# Reshaping a minibinder for a gamma carbonic anhydrase

The target was a bacterial gamma carbonic anhydrase family protein.

Target sequence: MIIKSYKGKTPNIKDAAFIADNAVIIGDVTLKKGSSVWYGAVLRADDEKIIVGENSNIQDNCTVHCSPGYPAVIGNNVTVGHNALIHGCAIGNNCLIGMQATVMNGAKLGNNCLVGAGALVTENKAFDDNTLLMGVPAKAKATLDDNAAAQIAKNAQHYCEKAAEYKKEQAKPPAPKQI

Starting binder: SDPNFDVDEQREEVQYIAENADNPQLVRLAQMLLDPANAGQDGLFEFLIKAIKQLFAKEGEEEAIEDGIYLVRAFQN

Predicted complex (target, then binder):
């Protein structure tokens, strides 16, 4: 893993459950308890802070970045799916960001929101709790119920279990080459 | 889980769509829903079916099918 300070700000990663060997984390980044950062993900907090809430997962090849005046704040129990882009936005608790989705500067998602795969949440858009967001540009398509929120939470918990397994595997020395 | 939602009946309905629908993308959506990762989890299956039914009630068929596919993909992580 590449962990680097920027302008006197050092990533606070001590409480993370798992950080992949090839993850890149730069500057004012806080990884809260039980959070995980997966293979090839880049979290770069050079203009504003990045916060990843408790038990949240930043999956493979995700980019989390910020802009001046636009911190990236990700709540608790959030799943950020493979190859998603989180850029200077606020994401509430228990959200699922589908793979390859993009969430832009100043966007605000409430709690228990689901962003469909490949969706684009445009700048400064705000969405209430329990919203299903789909498309390019993303639009509110449905209101999610308590069962939906439970399924999103279960997905985040599943990734907490995976993080514990991958932490153990990554701590092992490489297996000898078989002849 | 909703006691008024019959998961077995809904699985049978989705299976019928997968086998008989003319629209290839609707067949694809039905096949994705029948994946054991989705259809084998009653709570997740109920959520996906209810959400997709809301899409069909609000949108045209082609748009609802496409949104349904991207909804299911959000859980394939």
């Amino acid at each position: 893993m590449i962990i680097k300070s920027y302008k006197g700000k050092t990533p606070n990663i001590k409480d993370a459950a798992f950080i992949a060997d090839n993850a890149v984390i730069i500057g004012d980044v806080t990884l809260k308890k039980g959070s995980s950062v997966w293979y090839g993900a880049v979290l770069r907090a050079d203009d504003e802070k990045i916060i990843v809430g408790e038990n949240s997962n930043i999956q493979d090849n995700c980019t989390v970045h910020c802009s001046p005046g636009y911190p990236a704040v990700i709540g608790n129990n959030v799943t950020v799916g493979h190859n998603a882009l989180i850029h200077g936005c606020a994401i509430g608790n228990n959200c699922l960001i589908g793979m390859q989705a993009t969430v832009m500067n100043g966007a605000k998602l409430g709690n228990n929101c689901l962003v469909g795969a490949g969706a684009l949440v445009t700048e400064n858009k705000a969405f209430d709790d329990n919203t299903l967001l789909m498309g390019v540009p993303a639009k509110a398509k449905a209101t999610l119920d308590d069962n939906a929120a439970a399924q999103i939470a279960k997905n985040a918990q599943h990734y907490c279990e995976k993080a514990a397994e991958y932490k153990k595997e990554q701590a092992k020395p490489p297996a000898p080459k078989q002849i | 889980s909703d006691p008024n939602f019959d998961v077995d009946e809904q699985r049978e309905e989705v299976q019928y769509i997968a086998e008989n629908a003319d629209n290839p993308q609707l067949v694809r959506l039905a096949q994705m829903l029948l994946d054991p990762a989705n259809a084998g989890q009653d709570g997740l299956f109920e959520f996906l079916i209810k959400a997709i039914k809301q899409l069909f009630a609000k949108e045209g068929e082609e748009e609802a099918i496409e949104d349904g596919i991207y909804l299911v993909r959000a859980f394939q992580n």

All structures and outcomes here come from prediction, not from measurement.

## 1. E46R/N77Q

The model rated E46R/N77Q far less likely to bind than the starting design. The binder's terminal N77 had hydrogen-bonded to target Q59 and N155. Glutamine, one carbon longer, traded those partners for the backbone of target I97 and M99, perhaps a poor exchange. Position 46, in helix 4, only grazed the target either way.

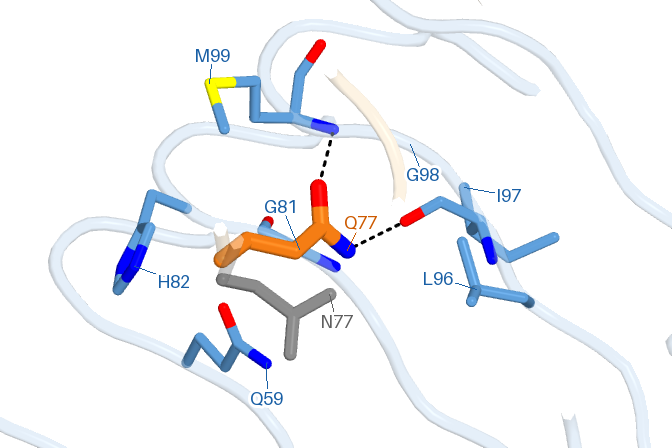
N77Q near target Q59, I97 and M99, with the old side chain gray, the new one orange and target residues blue. Only one of the repeated predictions is pictured each time, with dashes for its possible hydrogen bonds; the text goes by what most predictions agree on, which may be fewer bonds.

## 2. F47W/E59L

F47W/E59L was predicted to be strongly deleterious, and its placement was too uncertain to read contacts from. In the parent, F47 lay against target L114, L144, A148 and Q151, while loop residue E59 formed a salt bridge with target K141. Tryptophan may have been too bulky, and leucine cannot pair with a lysine's charge.

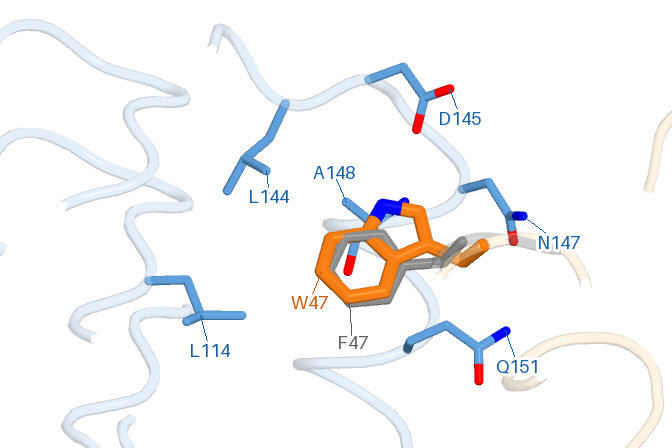
F47W beside target L114, L144, A148 and Q151.

## 3. E46A/E59Q/A74L/F75M

This variant was less likely to bind, by the model. In helix 5, the new L74 reached target L96 and L114, but M75 gave up the phenylalanine's packing on those leucines. The binder's Q59 held target K141 by a hydrogen bond instead of a salt bridge. Binder G43 and L44 also lost backbone hydrogen bonds to target N147 and Q151, so several losses could have contributed.

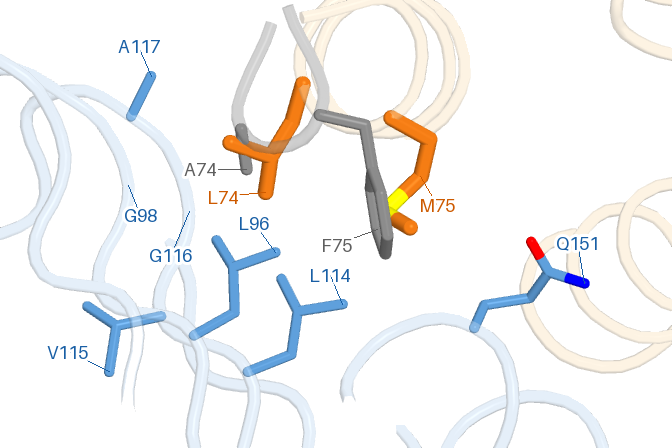
A74L and F75M near target L96, L114 and Q151.

## 4. F47L/K58Q

F47L/K58Q was predicted to be beneficial and became the parent. Both substitutions sat in helix 4. Leucine still rested on target A148 and Q151 but no longer reached L114 or L144, and Q58 dropped the lysine's hydrogen bond to the backbone of target A140. These losses do not explain the gain, though the smaller leucine may have fitted more comfortably.

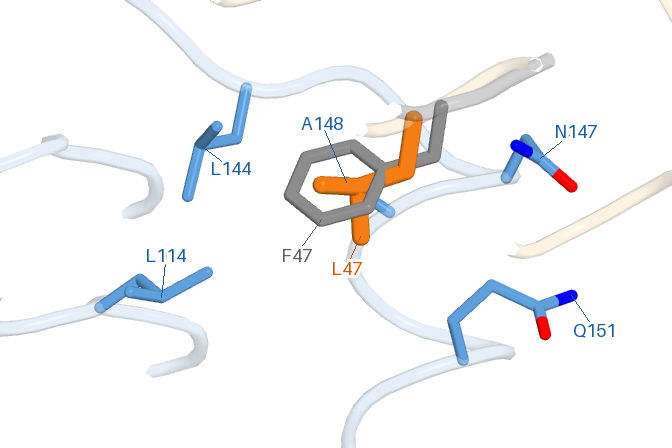
F47L beside target L114, A148 and Q151.

## 5. Q54R/D67E

Predicted binding fell sharply with Q54R/D67E. The parent's Q54, in helix 4, packed on target A142 and hydrogen-bonded to the backbone of T143, whereas arginine only brushed A142. In helix 5, E67 preserved the aspartate's contacts with target M134 and K141. That makes position 54 the likelier cause, although it was not changed alone.

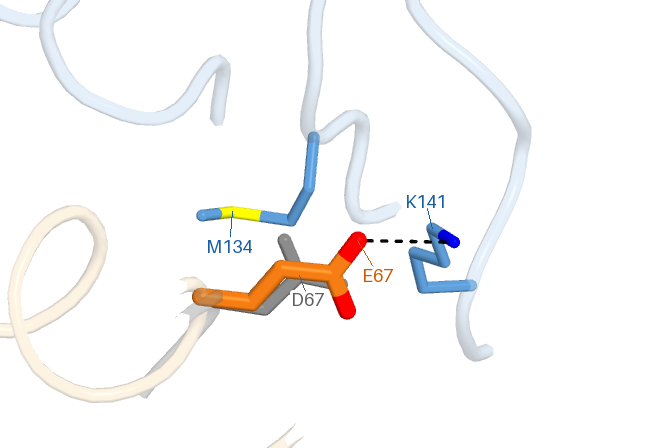
D67E with target M134 and K141.

## 6. N23D/L55I/Q58K/Y70N

By the model, this combination was more likely to bind, and it was carried forward. The substituted positions showed little change in contacts. D23 had no lasting partner, I55 leaned on target K141 as leucine had, and the restored K58 made only glancing contact. N70, in helix 5, kept the tyrosine's hydrogen bond to target A117, a backbone-to-backbone link that needs no aromatic ring. Nearby, binder E59 gained packing on K141.

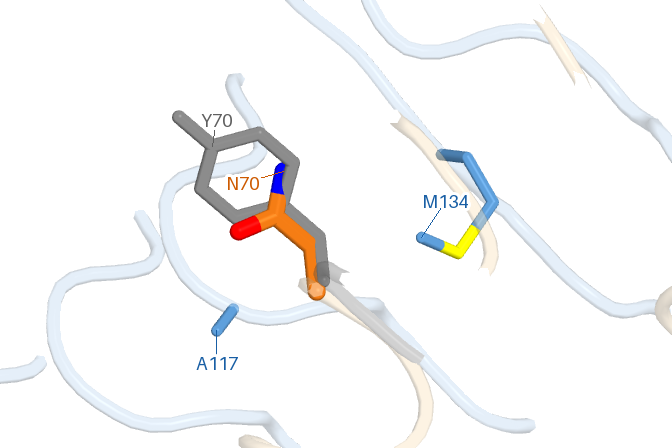
Y70N next to target A117 and M134.

## 7. I55L/N70Y

Reverting both positions with I55L/N70Y was predicted to be deleterious. Their own contacts stayed the same, but binder E59 lost its packing on target K141. Since D23 and K58 remained, the comparison suggests that I55, N70 or both contributed to the previous gain.

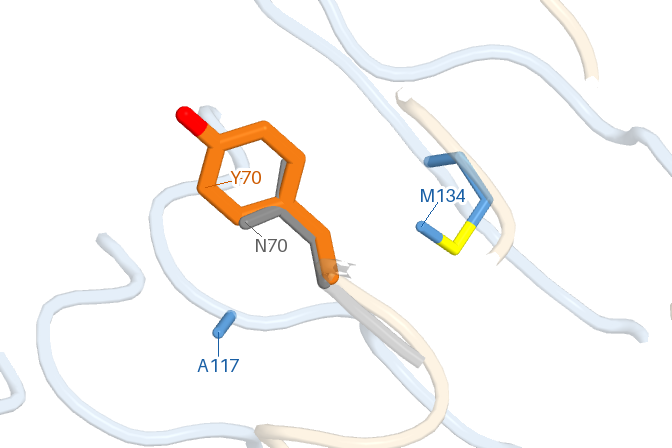
N70Y next to target A117 and M134.

## 8. L47I/K58R/E59A/F75Y

These substitutions left the binder less likely to bind, according to the model. I47, R58 and Y75 added packing on target N147, K141 and Q151, respectively. However, A59 could not form the salt bridge to K141, and binder G43 and L44 lost their backbone hydrogen bonds. The extra packing apparently did not repay the polar losses.

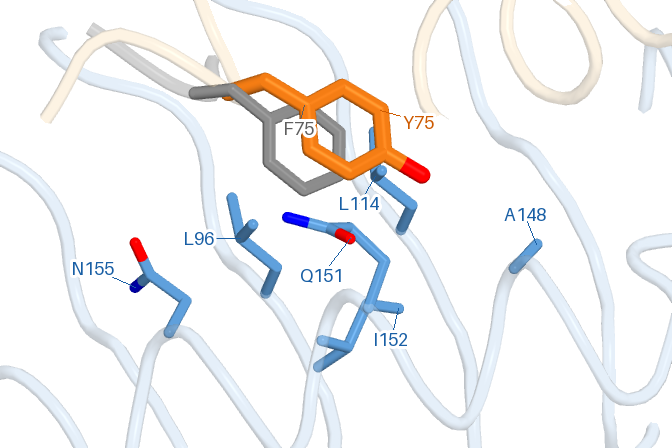
F75Y among target L96, L114 and Q151.

## 9. G43D/N77Q

For G43D/N77Q, the prediction was strongly deleterious. D43 retained the glycine's backbone hydrogen bond to target N147, but neighboring L44 lost its own to target Q151. As in variant 1, Q77 abandoned target Q59 and N155 for the backbone of I97 and M99.

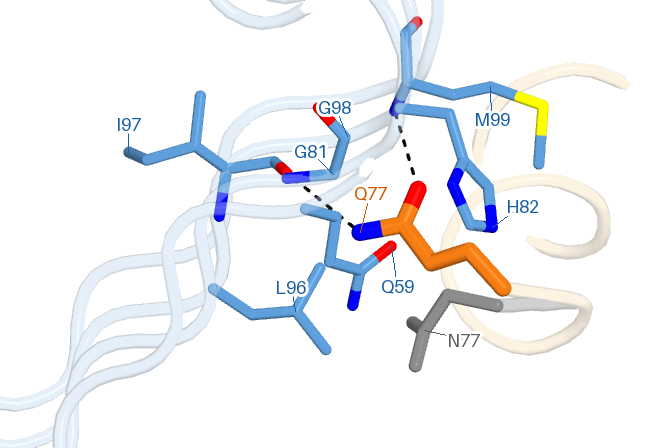
N77Q near target Q59, I97 and M99.

## 10. Q41N/K58E

Q41N/K58E was predicted to be roughly neutral, and the parent stayed. Loop position 41 merely skimmed the target with either amide. E58 lost the lysine's light contact with target A140, K141 and A142, and binder Q54 lost its hydrogen bond to target T143. Tolerance of a charge reversal suggests that position 58 mattered little, and the Q54 bond alone seems not to have been decisive.

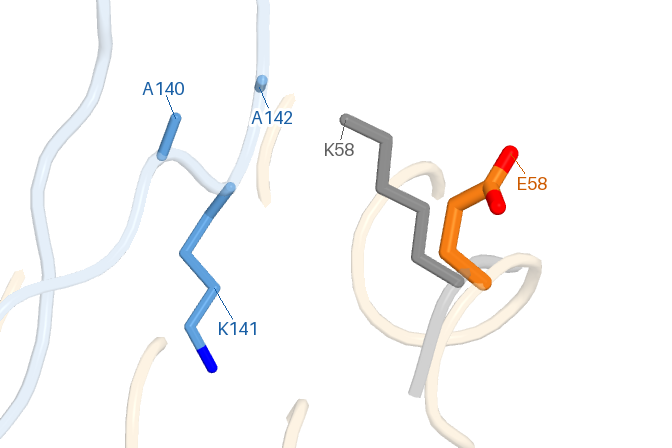
K58E near target A140, K141 and A142.

## 11. I55M/A74L

The model judged I55M/A74L much less likely to bind and found no reliable arrangement for the complex. The parent's I55 packed on target K141, while A74 sat just off target L96, L114 and the G116–A117 backbone. Leucine may have crowded that space, although it had fitted in variant 3, where F75 was also replaced. The flexible methionine could equally have been responsible.

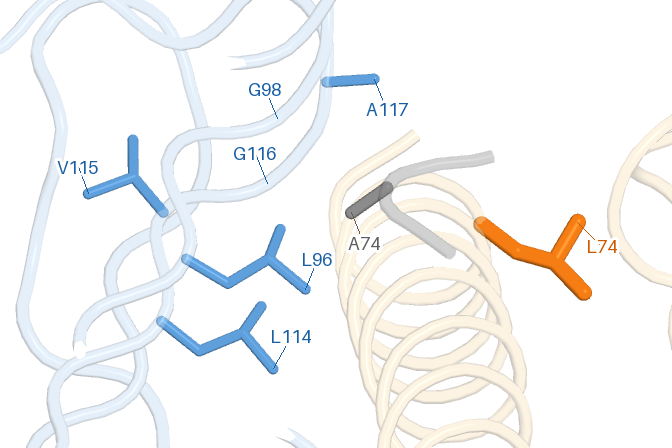
A74L, laid onto the earlier design's pose, near target L96, L114, G116 and A117.

## 12. E59S/E66R

E59S/E66R came out as beneficial in the prediction and became the new parent. Serine replaced the salt bridge to target K141 with a hydrogen bond, while helix 5 position 66 had no persistent target contact before or after. With binder E63 and D67 also pairing with K141, another acid may have been unnecessary. The contacts do not reveal which substitution helped.

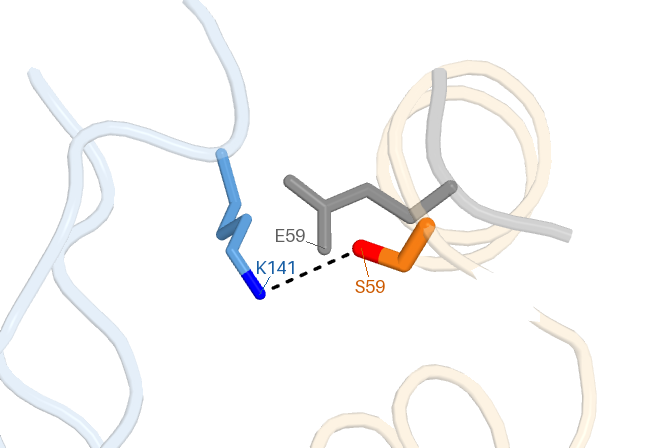
E59S with target K141.

## 13. V7Y/Q25E

A strongly deleterious prediction followed V7Y/Q25E, with no dependable binding geometry. Neither V7 in helix 1 nor Q25 in helix 2 had steadily touched the target, so contacts offer no explanation. An effect on the binder's own fold is possible.

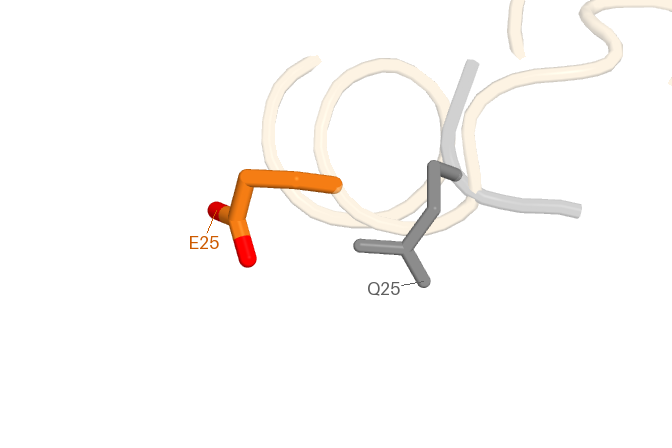
Q25E, laid onto the earlier design's pose, with no target residue close enough to draw.

## 14. Q54S/I55M/E63Y/N77M

This variant was far less likely to bind, by the model, which could not place it with confidence. Every substitution altered an interface residue: Q54 had contacted target A142 and T143, I55 had come to rest on L132, E63 had paired with K141, and N77 had bonded to Q59 and N155. Tyrosine lacks the acid's charge and methionine lacks the amide, but the effects cannot be separated.

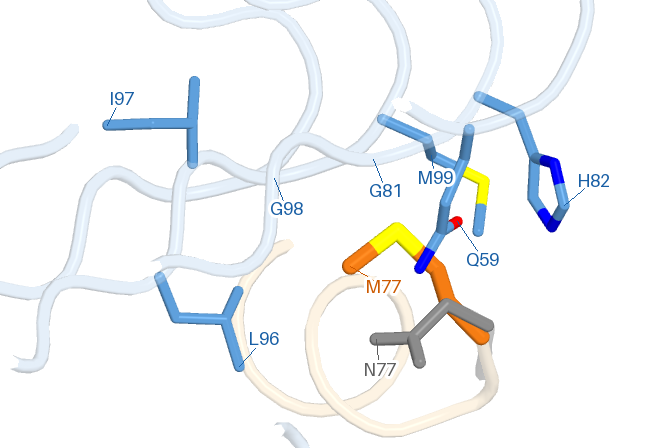
N77M near target Q59, G98 and M99.

## 15. G43P/N77Q

G43P/N77Q was predicted to be deleterious. Proline kept the backbone hydrogen bond to target N147. Q77 still packed on target Q59, yet again lost the asparagine's hydrogen bonds to Q59 and N155. N77Q was never tried alone, but three setbacks with different partners point toward it.

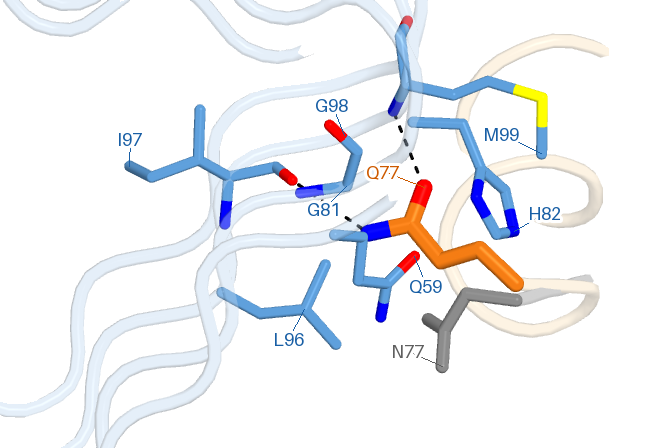
N77Q near target Q59, I97 and M99.

## The final design

Variant 12 was the best overall, predicted to be far more likely to bind than the start, with a confidently modelled interface. It carried N23D/F47L/L55I/E59S/E66R/Y70N.

Final binder: SDPNFDVDEQREEVQYIAENADDPQLVRLAQMLLDPANAGQDGLFELLIKAIKQIFAKSGEEEAIRDGINLVRAFQN

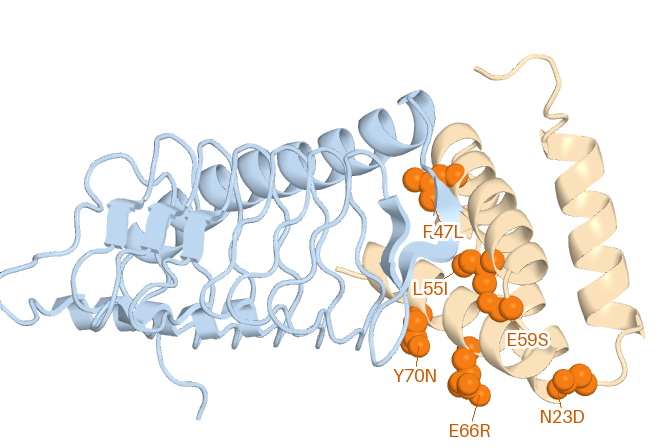
The final complex, with the target pale blue, the binder pale orange and side chains that differ from the start as orange spheres.

## What this target wants

The predictions favor an interface carried by helices 4 and 5 and the binder's tail. Its hydrophobic part places L47 on target A148 and Q151, I55 on L132, L71 on L114, and F75 on L96 and L114.

Around target K141, they favor acids at binder 63 and 67, with a small polar serine at 59. Binder Q54 meets target A142 and T143, K50 pairs with D145, and the short amide of N77 reaches Q59 and N155. Binder positions 43, 44 and 70 hydrogen-bond through their backbones, so their placement probably counts for more than side-chain size.

The predictions argue against lengthening N77, replacing Q54, or introducing W47, M55 or L74, though each was tried only alongside other substitutions. Added packing did not reliably help, and even changes away from the interface could be costly.